The target is a bacterial ferredoxin.

Target sequence: MKQHTVIKVWVDTDVCLAHYLCVHEAPRVFEEREGAVSVHIKPEADTQLLRDESENLFWAAAICPVSAIKLKLDTGEVIDGDSEIIKQFIACQRRT

Starting minibinder: QRRKLSEREKRRYMKMTLLKLQNLALGPNVPVEAVDVDAISDDEVARIMSRLPPGLMERFMSTLNRAWAAQ

Folding the sequences together gives this model.
């Protein structure tokens, strides 16, 4: 199975409802900020950290009920939690 | 300080997440925003949960418990 790595992440703040489920899937990448109405990306989340956290980022994108997490992959493709790549990722996780 | 979610909000978001996981794992591609989430009964929640793979369900419940226990 082909593994994709994440090179960029951002939050669609028009959609995000601040459930913070993504924080609990990828705590090195996402953070809760006082007074905010949406989740934020930690300033230390550079490209190498995103690469290392790619599986957790896929889980974060999958579990967000409104698909507010956007990921740019090493292929240049931009995906979210409704994308076919996320469906394929979830199908592969069922075996474990 | 983190904004607290009411019990109604938590239940609504649990249902939304469950519907999304059903779409991802089981194949009917019904957008979550097209569903009247508040109309979903506890019986339907239980039926959806029983259809999802146990490993996915365990991850889902673990994440919700962590997220909402921190409130």

Every structure and outcome here is a computational prediction, with no binding measured.

The first design changes binder leucine 56 to tyrosine in helix 3, where the leucine rests against target Trp59 and Ile90. Predicted affinity falls, so the starting sequence remains the incumbent, the design to beat. The variant cannot be placed reliably on the target, perhaps because the ring is too bulky.

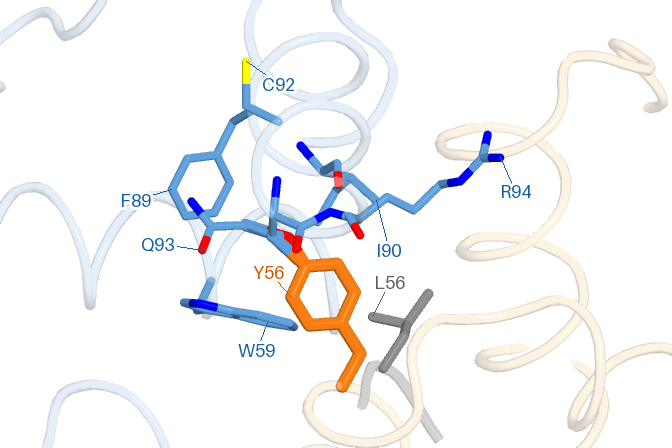
Leucine 56 (gray) to tyrosine (orange), with target residues including Trp59 and Ile90 in blue. These views use one predicted model apiece and draw its polar contacts as dashes; the text goes by what most predictions agree on, which may be fewer bonds.

Next come leucine 24 to tyrosine in helix 1 and phenylalanine 60 to methionine in helix 3. The leucine nestles among target Ala62, Ile86, Lys87 and Ile90, while the phenylalanine grazes target Ile63. Predicted binding is essentially unchanged, and neither substitution is kept. The tyrosine hydrogen-bonds to target Asp82 and the Gly81 backbone but leaves Ala62 and Ile86, so polar gains may offset lost packing.

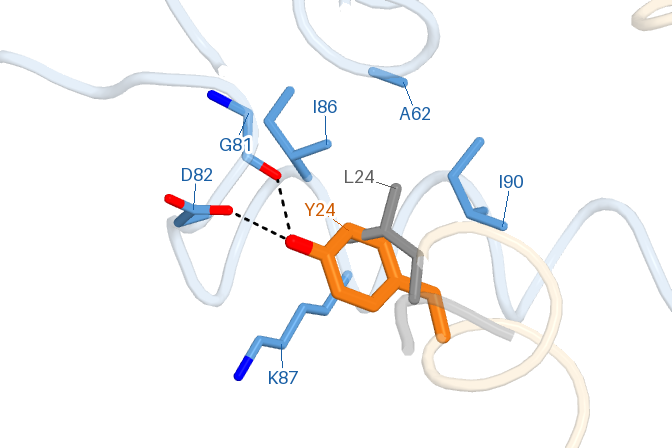
Leucine 24 to tyrosine, near target Gly81, Asp82, Lys87 and Ile90.

Changing lysine 20 to methionine in helix 1 replaces a side chain that hydrogen-bonds to target Ser67 and the backbones of Ala61, Ala62 and Cys64. The predicted loss is large, and the lysine stays. No trustworthy binding arrangement emerges. Methionine has similar reach but cannot donate hydrogen bonds to backbone carbonyls, which probably explains the loss.

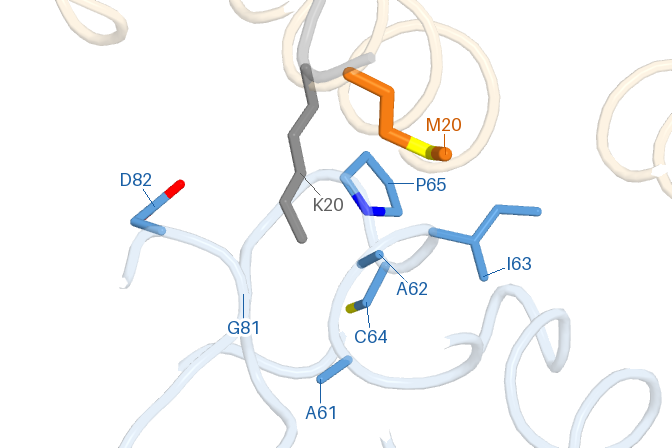
Lysine 20 to methionine, overlaid on the incumbent's pose beside target Ala61, Ala62 and Cys64.

Asparagine 23 to tryptophan, in helix 1, is paired with arginine 59 to valine, in helix 3. The asparagine brushes target Lys87; the arginine forms a salt bridge with target Glu25 and lies against Trp59. The pair is predicted to be deleterious and is dropped. The complex becomes uncertain, and either the missing charge or the added bulk could be responsible.

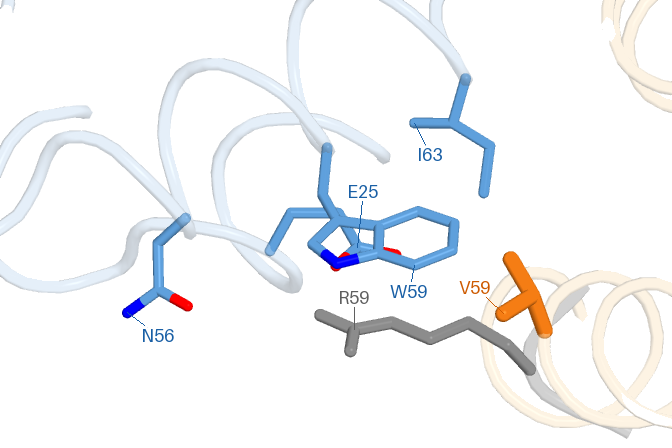
Arginine 59 to valine, overlaid on the incumbent's pose beside target Glu25 and Trp59.

Further along helix 3, arginine 66 to threonine alters a residue that touches target His24 and hydrogen-bonds to its backbone. This is predicted to be neutral, so the incumbent stands. Threonine retains the contact without the hydrogen bond, suggesting that this bond contributes little.

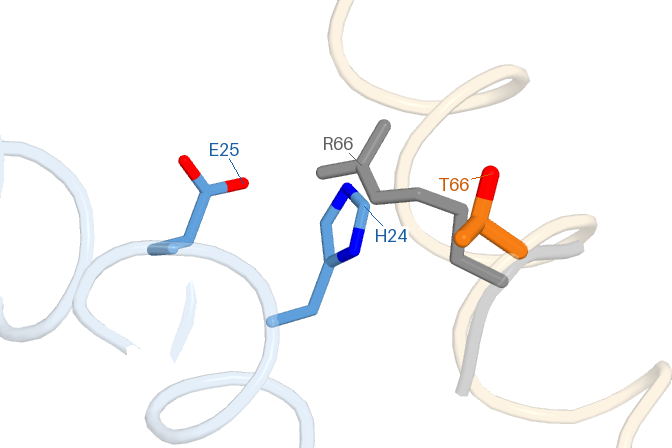
Arginine 66 to threonine, with target His24 and Glu25.

Another design combines alanine 25 to leucine in helix 1 with threonine 63 to arginine in helix 3. The alanine only skims target Ile90 and Arg94, whereas the threonine contacts target Leu21 and Ile63 and hydrogen-bonds to Glu25. Predicted binding is reduced, and both are discarded. No dependable pose results; either larger side chain might crowd the interface.

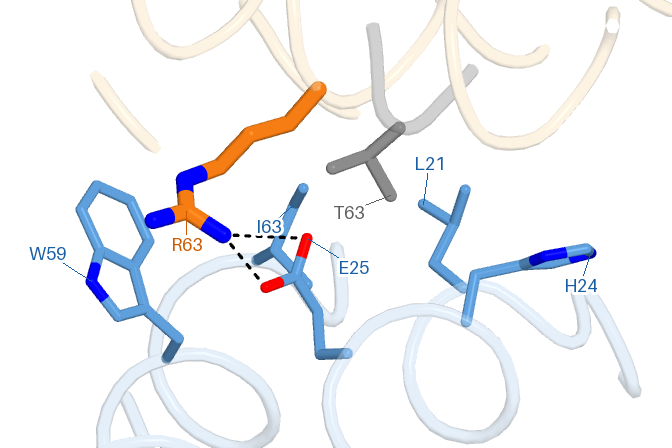
Threonine 63 to arginine, among target Leu21, Glu25 and Ile63.

Leucine 56 to phenylalanine revisits the contact with target Trp59 and Ile90. This design is predicted to bind more weakly and is set aside. As with tyrosine, its placement is unreliable, which suggests that the difficulty lies in the aromatic ring rather than tyrosine's hydroxyl.

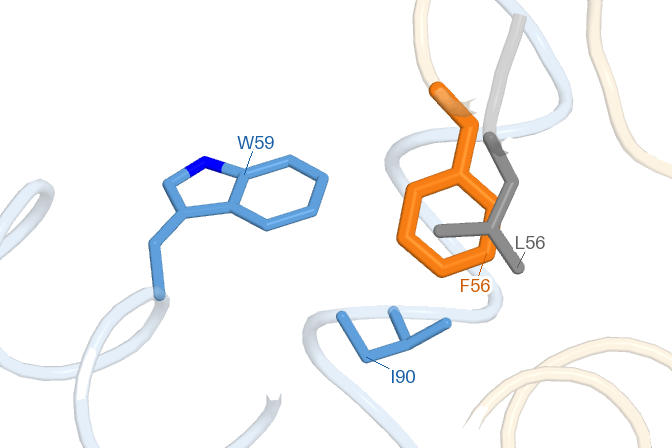
Leucine 56 to phenylalanine, beside target Trp59 and Ile90.

In helix 1, lysine 15 to arginine affects a position with no consistent target contact. Predicted affinity holds about level, and lysine is retained. Arginine finds no lasting partner either, which likely explains the indifference.

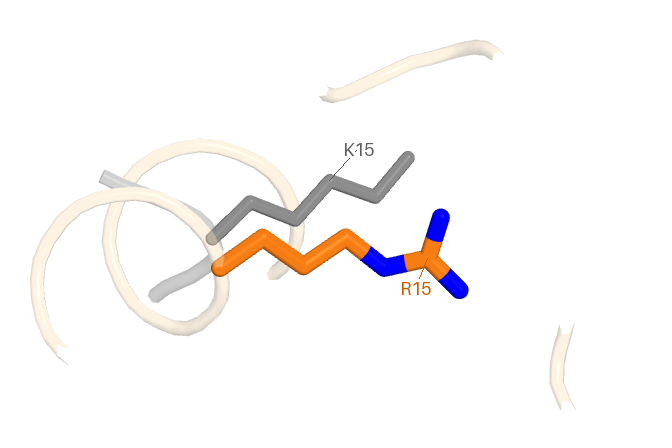
Lysine 15 to arginine, with no target residue close enough to show.

The same helix then receives tyrosine 13 to isoleucine and threonine 17 to serine. The tyrosine leans on target Leu17 and His19, the threonine on target Ile63. The result is a predicted gain, and this design becomes the incumbent. Isoleucine contacts target His19 and Leu21, while serine touches target Pro65 and hydrogen-bonds to the Ile63 backbone. Binder Phe60 also settles against target Ile63. Smaller side chains may let the helices seat better, though neither substitution can be credited alone.

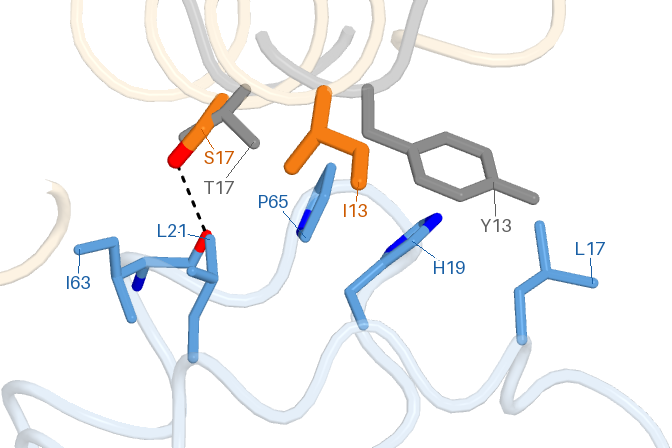
Tyrosine 13 to isoleucine and threonine 17 to serine, with target His19, Leu21, Ile63 and Pro65.

Proline 28 to glutamate and glutamate 33 to alanine change two loop residues, neither in regular contact with the target. Predicted affinity rises, and both join the incumbent. The glutamate has no stable partner and the alanine merely grazes target Val66, so the contacts do not explain the gain.

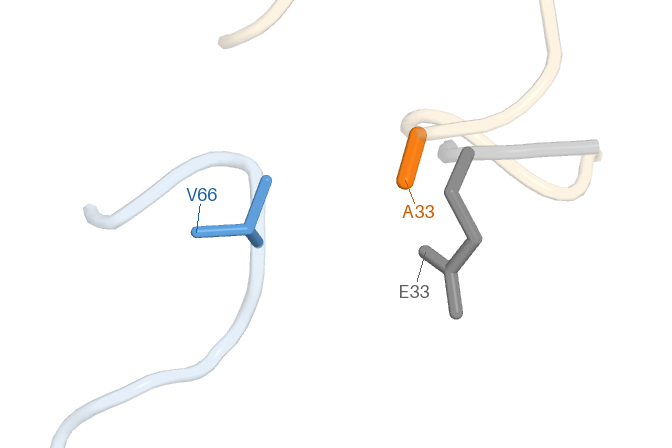
Glutamate 33 to alanine, near target Val66.

Isoleucine 13 to lysine is tried with leucine 56 to histidine. The isoleucine sits against target His19 and Leu21, the leucine against target Trp59 and Ile90. Predicted affinity falls sharply, leaving the incumbent in place. Lysine loses target Leu21, while histidine keeps leucine's partners, reaches target Gln93 and hydrogen-bonds to the Ile90 backbone. A charge beside a hydrophobic patch, another ring at position 56, or both may be costly.

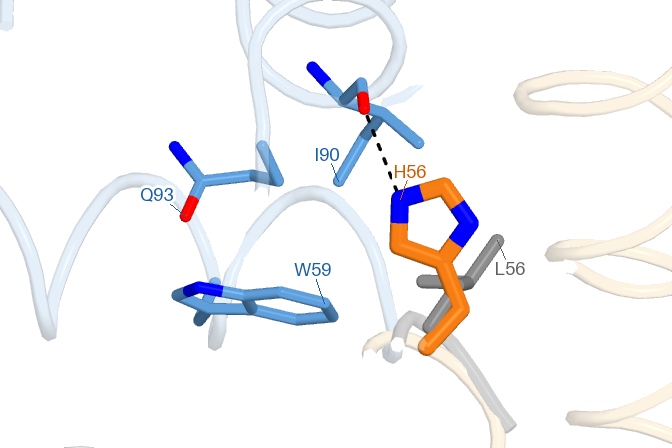
Leucine 56 to histidine, with target Trp59, Ile90 and Gln93.

Lysine 20 to glutamine again replaces the donor to target Ser67 and the Ala61, Ala62 and Cys64 backbones. It brings a predicted loss and is not adopted. Glutamine keeps the bonds to target Cys64 and Ser67 and adds one to the Gly81 backbone, but loses both alanines. A neutral amide seems only a partial substitute for lysine's charged amino group among these carbonyls.

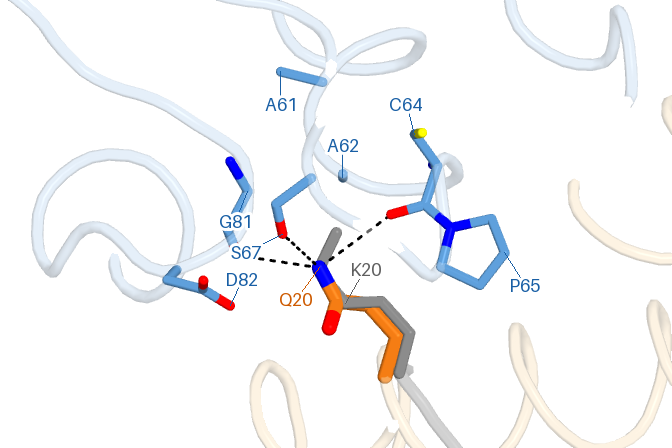
Lysine 20 to glutamine, among target Ala61, Ala62, Cys64, Ser67 and Gly81.

Glycine 55 to alanine adds a methyl group at a helix 3 position lacking steady target contacts. The substitution is predicted to be neutral and is left out. Alanine generally favors helices, but its glancing contact with target Gln93 apparently adds little.

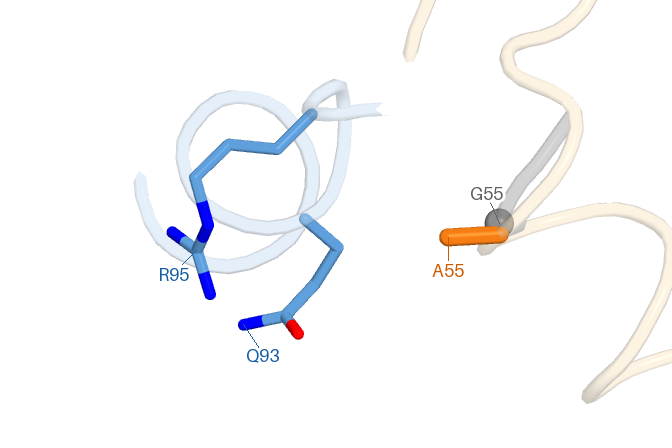
Glycine 55 to alanine, near target Gln93 and Arg95.

The following design couples arginine 3 to glutamate with leucine 56 to phenylalanine. The arginine lies in a loop without a persistent target partner; the leucine still meets target Trp59 and Ile90. Predicted binding is greatly reduced, and the incumbent holds. Glutamate makes no lasting contact and phenylalanine keeps both neighbors, so the contacts offer no explanation. Phenylalanine was unfavorable alone earlier, but the charge reversal may also contribute.

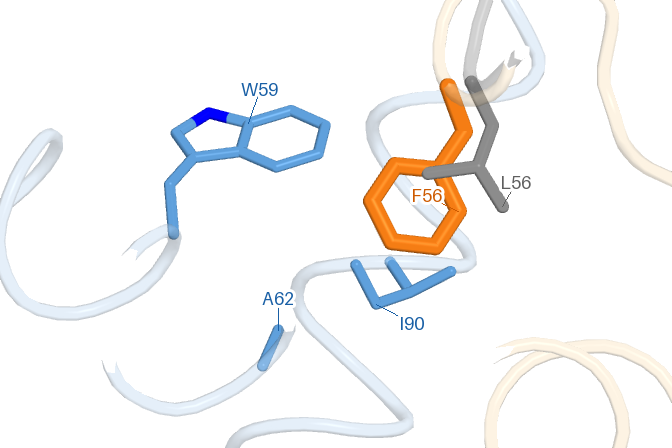
Leucine 56 to phenylalanine, with target Trp59, Ala62 and Ile90.

Leucine 56 to asparagine puts a polar group where leucine touches target Trp59 and Ile90. This substitution is predicted to be beneficial and enters the incumbent. Asparagine trades that packing for a hydrogen bond to the target's Ile90 backbone and contact with Arg94. Histidine bonded to the same backbone, so the advantage plausibly lies in doing so with a compact side chain.

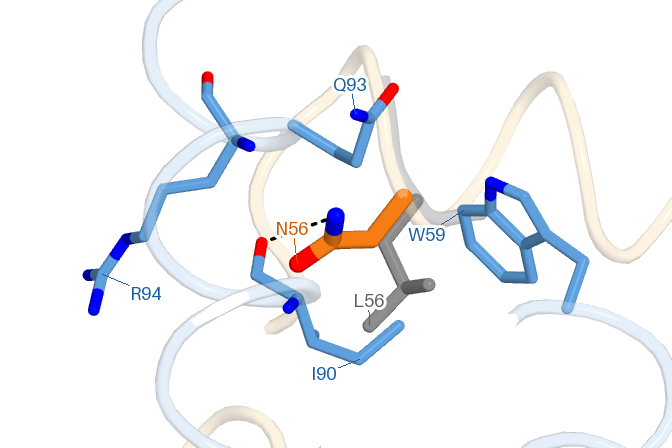
Leucine 56 to asparagine, beside target Trp59, Ile90 and Arg94.

Arginine 2 to leucine, in the opening loop, accompanies leucine 24 to glutamine. The arginine forms a salt bridge with target Glu32, and binder Leu24 fits among target Ala62, Ile86, Lys87 and Ile90. The design is predicted to bind more weakly, so neither is kept. Binder Leu2 touches target Glu34 instead, and the glutamine exchanges packing for hydrogen bonds to the target's Ala62 and Gly81 backbones. Binder Ser17 and Lys20 also lose backbone bonds, although Lys20 gains a salt bridge with target Asp82. The new polar contacts apparently cannot repay these losses.

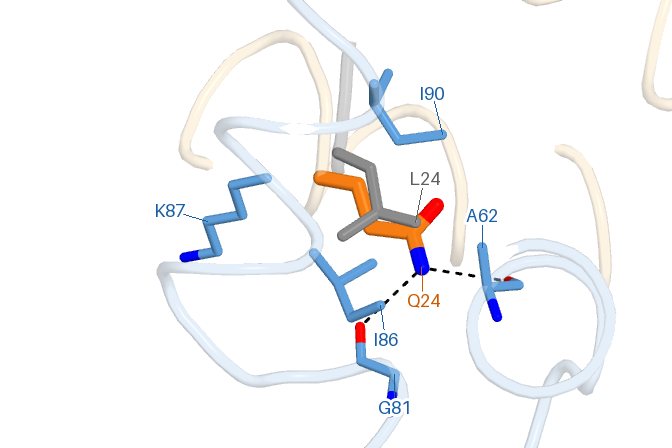
Leucine 24 to glutamine, among target Ala62, Gly81, Ile86 and Ile90.

The best design overall carries tyrosine 13 to isoleucine, threonine 17 to serine, proline 28 to glutamate, glutamate 33 to alanine and leucine 56 to asparagine. It shows a large predicted gain over the start, with a confidently modelled interface.

Final sequence: QRRKLSEREKRRIMKMSLLKLQNLALGENVPVAAVDVDAISDDEVARIMSRLPPGNMERFMSTLNRAWAAQ

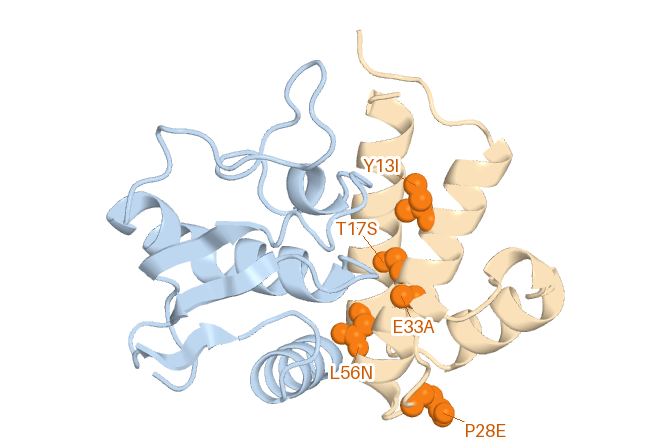
The final complex, with the target pale blue, the binder pale orange and substituted side chains as orange spheres.

Against this target, the predictions most clearly favor lysine at binder position 20, donating hydrogen bonds to the target backbone, and compact, polar asparagine at 56. Evidence from paired substitutions is less direct. It supports isoleucine at 13 with serine at 17, hydrophobic packing at 24, threonine at 63, arginines at 2 and 59 facing target Glu32 and Glu25, and the binder loop combination of Glu28 and Ala33. Binder positions 15, 55 and 66 tolerate the substitutions tried. The predictions disfavor aromatic rings at 56, neutral replacements at 20 and possibly a charge at 13, and they caution against adding hydrogen bonds without weighing the packing given up.